# Reshaping a nanobody against a DUF4102 domain-containing protein

An aspartate lies in the middle of this binding site, on a helix that also carries lysine, arginine and leucine side chains. The target is a DUF4102 domain-containing protein from Enterobacteriaceae, possibly just one domain of it, and the binder is a nanobody. All structures and outcomes here are computed, and none has been confirmed by experiment.

Target: MALTDLAIRHARLLGKAYRLSDCHGLYIQVNPSGSKLWYLKFRFGNKKNRMALGPYPLISLVLAREKQADRRRLILEGINPAEKRREEKRGGEPLYTLSPWRANGSPAT

Starting nanobody: QVQLVETGGGLVQPGGSLRLSCTASGFISSLYSRTWYRQAPGKQRELVAVISKSGSISNYTDSVRGRFTISRDNTKNMVYLQMNSLKPEDTAVYYCNVLNSDSWGQGTQVTVSS

Numbering runs sequentially along each chain and follows no antibody scheme. Each step alters the working design, the best one so far.

## Step 1: S33H

The binder's Ser33, in CDR1, rests against target Glu66 and hydrogen-bonds to target Asp70 through both side chain and backbone. What does histidine do here?

The variant is a poorer predicted binder and has no reliable pose. The ring may be too bulky for a spot so close to the helix.

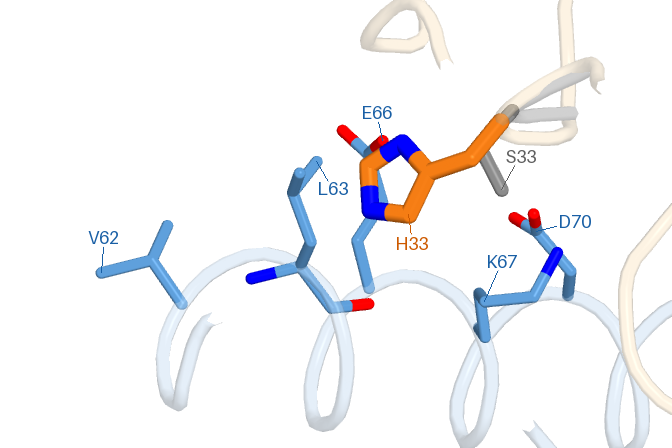
S33H overlaid on the earlier pose near target Glu66 and Asp70, with the old side chain gray, the new one orange and target residues blue. Throughout, dashed lines are the polar contacts of just the one model drawn; the discussion ignores those that don't recur across predictions.

## Step 2: Y32R

Tyr32 in CDR1 lies across target Asp70, Arg73 and Leu74 and hydrogen-bonds to Glu77. How does arginine compare?

It makes a poorer predicted binder, with no dependable placement. Arginine could pair with the acids, but it probably sacrifices flat ring packing and brings positive charge near Arg73.

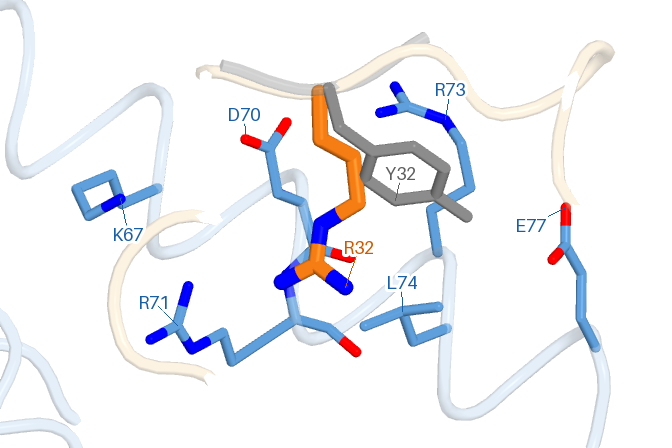
Y32R overlaid on the earlier pose, with target Asp70, Arg73, Leu74 and Glu77.

## Step 3: S33H and N59I

The swap at Ser33, beside target Glu66 and Asp70, returns with another in CDR2. There, Asn59 touches target Leu58 and hydrogen-bonds to the backbone of Pro57 and Leu58. What does the pair do?

This is a poorer predicted binder, and its pose is uncertain. Isoleucine cannot make those side-chain hydrogen bonds, but S33H is harmful alone, so the effect of N59I is unknown.

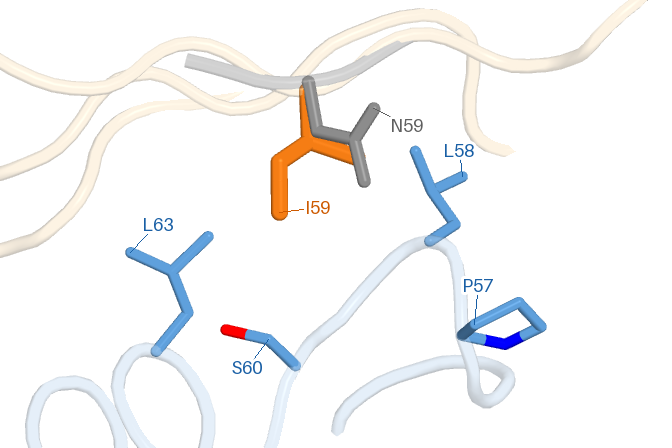
N59I overlaid on the earlier pose, near target Pro57 and Leu58.

## Step 4: S52Y

Ser52 in CDR2 only grazes target Leu63 and Glu66. What happens when it becomes tyrosine?

The result is a poorer predicted binder that cannot be placed with confidence. Light contact need not mean spare room, and the loop may depend on a very small residue here.

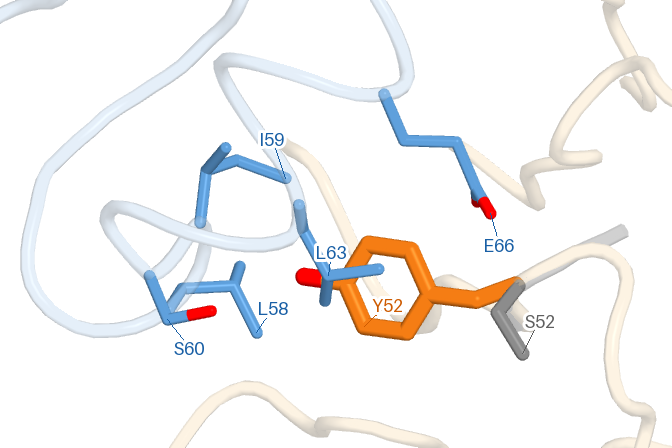
S52Y overlaid on the earlier pose, near target Leu63 and Glu66.

## Step 5: S33N

How does asparagine, another polar residue, fare in place of the binder's Ser33 against target Glu66 and Asp70?

It too gives a poorer predicted binder without a clear pose. Hydrogen bonding alone seems insufficient, since the longer amide may not meet Asp70 as a short hydroxyl does.

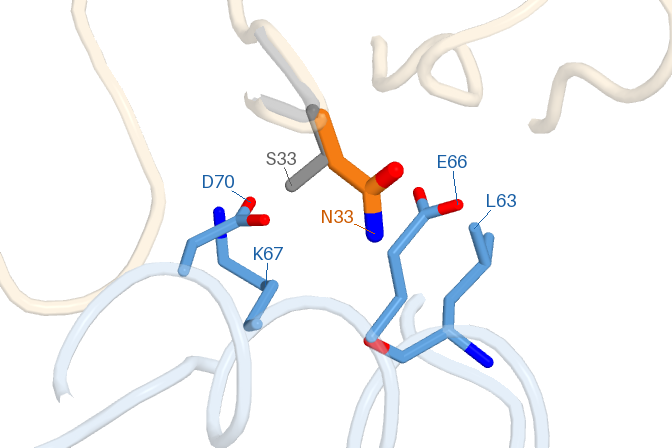
S33N overlaid on the earlier pose, near target Glu66 and Asp70.

## Step 6: S33T and T35N

Ser33 bonds to target Asp70, while its CDR1 neighbor Thr35 barely reaches target Lys67. What follows from threonine at the first position and asparagine at the second?

Together they make a better predicted binder, which becomes the working design. The pose shifts, Thr33 keeps serine's contacts with Glu66 and Asp70, and Asn35 hydrogen-bonds to Lys67. Retaining the hydroxyl while adding a partner for lysine plausibly helps, though neither swap is tested alone.

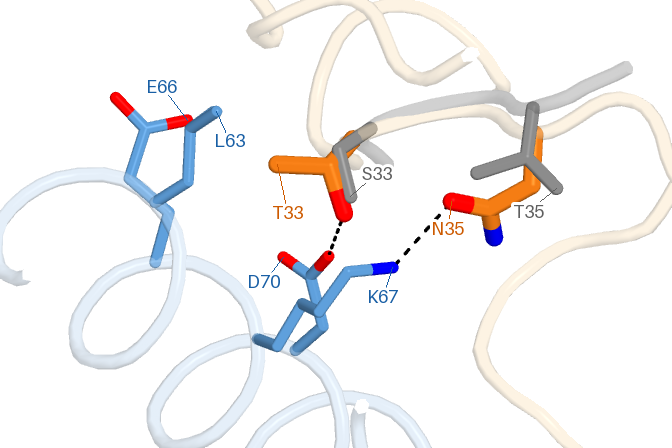
S33T and T35N, with target Glu66, Lys67 and Asp70.

## Step 7: V50P and K53R

In CDR2, Val50 sits against target Ile59 and Leu63. The binder's Lys53 touches target Glu66, bonds to it through the backbone, and lies near the like charge of Arg73. How do proline and arginine compare?

A better predicted binder results, and both swaps carry forward. Pro50 adds target Leu58 to valine's contacts, while Arg53 keeps lysine's, including the nearby like charge. As the pose moves, binder Thr33 gains packing and a hydrogen bond with Lys67, Val98 meets Asp70, and Ile57 leaves Leu63. Closer hydrophobic fit may contribute, but the credit cannot be divided.

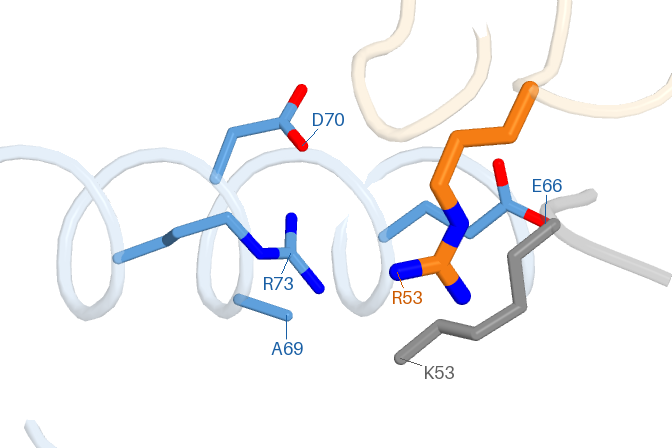
K53R, with target Glu66, Asp70 and Arg73.

## Step 8: L99G

Leu99 in CDR3 now touches target Met51, Lys67, Arg71, Leu74 and Pro81. What does removing its side chain do?

The variant is about as good a predicted binder, so the working design keeps leucine. Gly99 only brushes Asp70 and Leu74. In the shifted pose, binder Val98 leaves Asp70, and Asn100 trades a hydrogen bond with the backbone of target Ala52 for one with Lys67. That rearrangement may offset the lost packing.

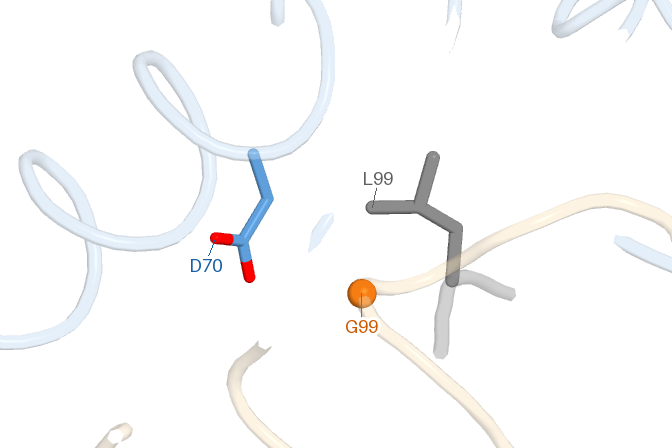
L99G near target Asp70, with the old binder overlaid on the new pose.

## Step 9: S52T and I57A

In CDR2, Ser52 skims target Leu63 and Glu66, and Ile57 now leans on target Val62. What comes of enlarging one and trimming the other?

The pair gives a far poorer predicted binder with no trustworthy pose. Threonine's branch could crowd the loop, or alanine could give up useful packing; the two cannot be separated.

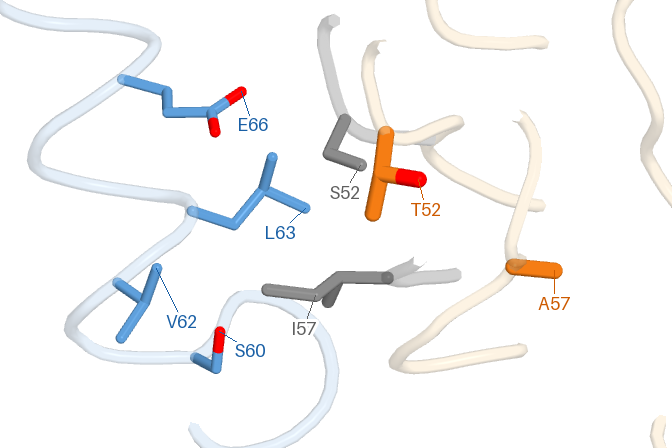
S52T and I57A overlaid on the earlier pose, near target Val62, Leu63 and Glu66.

## Step 10: L99D

The binder's Leu99 touches target Lys67 and Arg71 as well as Met51, Leu74 and Pro81. How does an acid fare there?

Aspartate makes a far poorer predicted binder. It forms salt bridges with Lys67 and Arg71, but sits near the like charge of Asp70. The pose shifts, and although binder Asn100 meets Arg71, Tyr32 loses Arg73 and Leu74 and Thr33 loses its packing on Lys67. Since glycine is tolerated, the likely problem is the added charge and disturbed CDR1 rather than the missing leucine.

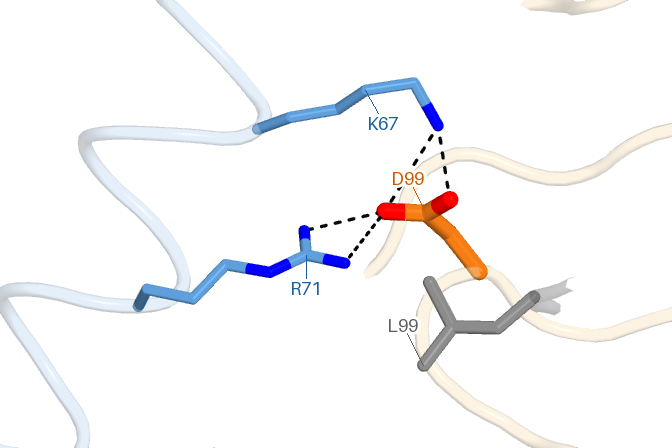
L99D with target Lys67 and Arg71, the old binder overlaid on the new pose.

## Step 11: I51L

Ile51 in CDR2 hardly touches target Leu63. Does switching to its isomer matter?

The variant is a much poorer predicted binder, lacking a credible pose. The contacts do not explain this; isoleucine may support the nanobody's own structure.

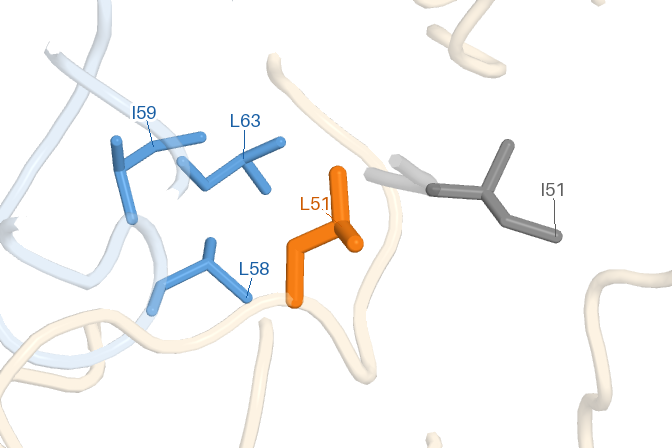
I51L overlaid on the earlier pose, near target Leu63.

## Step 12: Y32R and R34T

In CDR1, Tyr32 covers target Asp70, Arg73 and Leu74, while Arg34 just grazes Lys67. What if the first becomes arginine and the second threonine?

This yields a far poorer predicted binder with an unresolved pose. Losing the ring may again be responsible, as in step 2, and the share due to R34T is unknown.

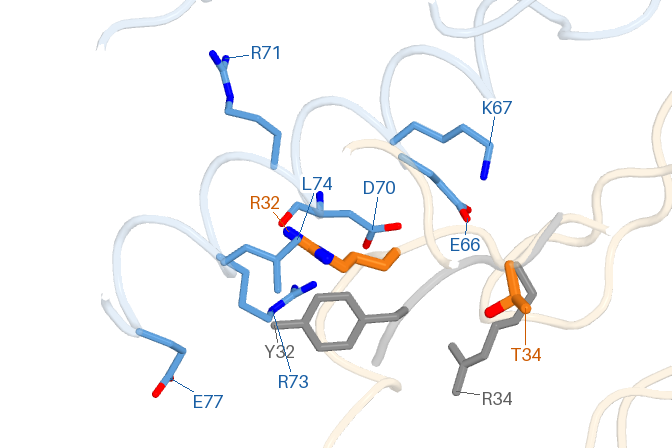
Y32R and R34T overlaid on the earlier pose, with target Lys67, Asp70, Arg73 and Leu74.

## Step 13: T33Y and N35L

The binder's Thr33 nestles among target Leu63, Glu66, Lys67 and Asp70, hydrogen-bonding to the last two, and Asn35 also bonds to Lys67. How do tyrosine and leucine do?

They produce a much poorer predicted binder that has no reliable placement. Tyrosine probably crowds the helix, and leucine cannot replace the amide's bond. Either or both could be responsible.

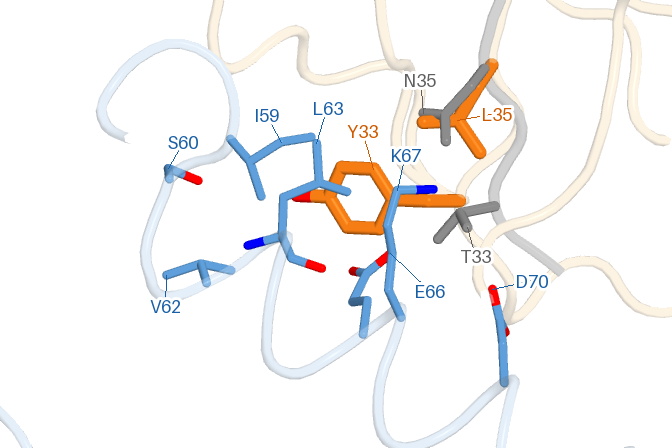
T33Y and N35L overlaid on the earlier pose, with target Leu63, Glu66, Lys67 and Asp70.

## Step 14: F27M

Phe27 in CDR1 makes only glancing contact with target Glu77. What does methionine change?

This variant is a better predicted binder and takes over as the working design. Met27 settles against Glu77 in a shifted pose, while binder Asn100 loses its bond to the backbone of target Ala52. A flexible chain may fit this edge more easily than a rigid ring.

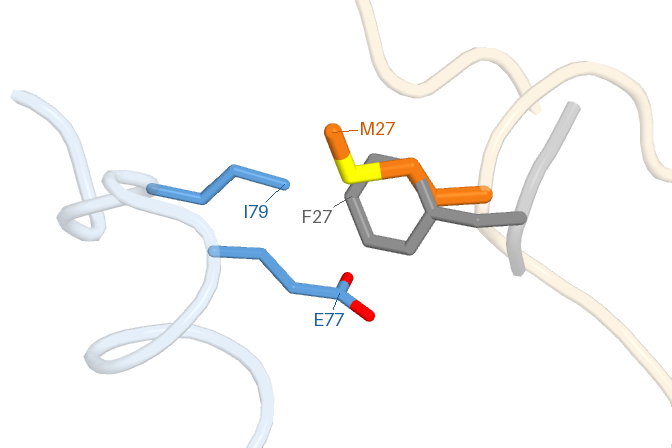
F27M near target Glu77 and Ile79, with the old binder overlaid on the new pose.

## Step 15: V98N

Val98 in CDR3 touches target Asp70 and bonds through its backbone to Lys67. How does a polar side chain fare?

Asparagine gives a far poorer predicted binder, with no convincing pose. Valine's branched, nonpolar shape may hold the backbone in position for that bond.

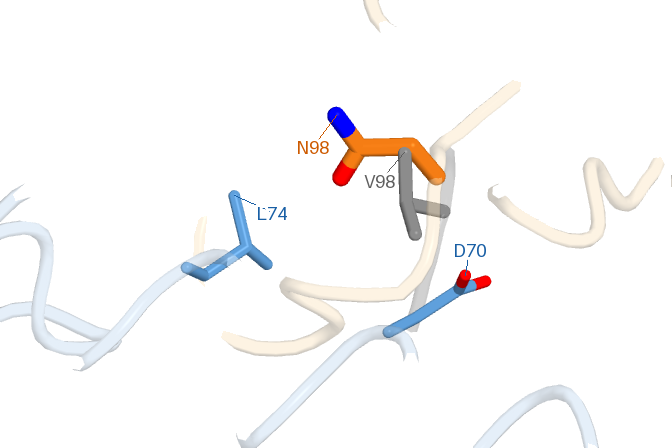
V98N overlaid on the earlier pose, near target Asp70 and Leu74.

## Step 16: R34S and L99G

The binder's Arg34 brushes target Lys67, and Leu99 now contacts Met51, Lys67 and Arg71. What happens when both shrink?

The combination is a better predicted binder and is kept. Ser34 and Gly99 make only faint contacts. With the pose shifted, binder Asn100 packs and hydrogen-bonds with Lys67, and framework Tyr37 reaches target Trp101. Binder Arg53 no longer lies near Arg73, though Leu31 loses its backbone bond to Arg73 and Val98 leaves Asp70.

Removing positive charge near Lys67 may help. L99G alone was neutral in step 8, but that was before F27M, and R34S is never tested separately.

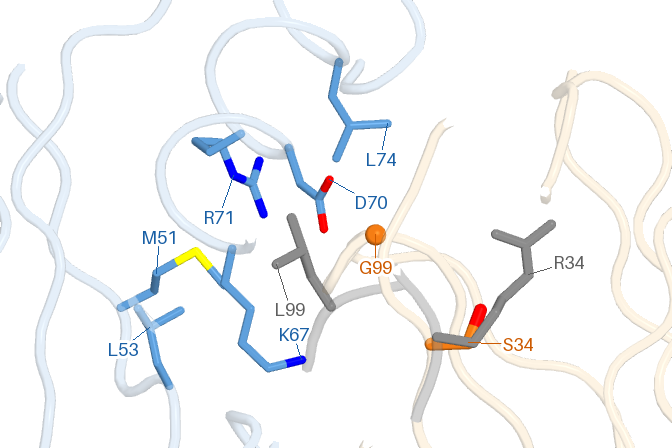
L99G and R34S, with target Met51, Lys67, Asp70, Arg71 and Leu74.

## The resulting design

The best design overall comes from step 16 and carries F27M, S33T, R34S, T35N, V50P, K53R and L99G. It is a far better predicted binder than the start, with a confidently modelled interface.

Final nanobody: QVQLVETGGGLVQPGGSLRLSCTASGMISSLYTSNWYRQAPGKQRELVAPISRSGSISNYTDSVRGRFTISRDNTKNMVYLQMNSLKPEDTAVYYCNVGNSDSWGQGTQVTVSS

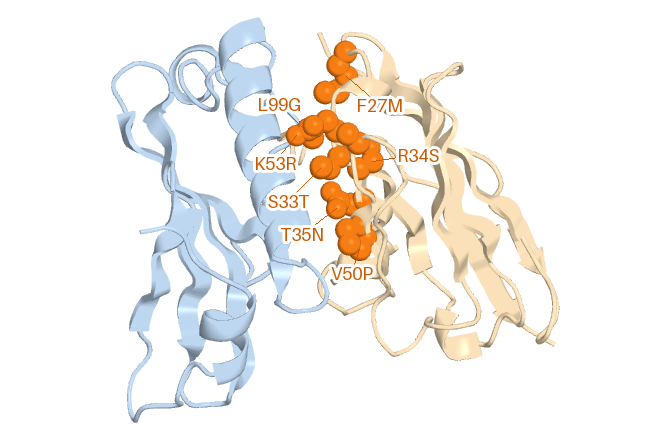
The final complex, with the target pale blue, the binder pale orange and side chains that differ from the start as orange spheres.

## What this target wants

The predictions favor a close polar fit around target Asp70 and Lys67. That means a small hydroxyl residue at binder position 33, an aromatic ring at 32 lying across Asp70, Arg73 and Leu74, and neutral amides at 35 and 100 bonding to Lys67. In the final model, binder Arg53 and Asp102 add salt bridges to Asp70 and Arg71, respectively.

Nonpolar contacts flank this center. Binder Leu47 and Pro50 cover target Leu58 and Ile59, Ile57 meets Val62, and the flexible Met27 ends up against Ile79. Binder Asn59 bonds to the backbone of the target's Pro57 and Leu58.

On the binder, the predictions favor keeping Ile51, Ser52 and Val98, while position 99 needs no side chain. They weigh against arginine at 32, anything larger than threonine at 33, and aspartate at 99, whose salt bridges come with a like charge beside target Asp70.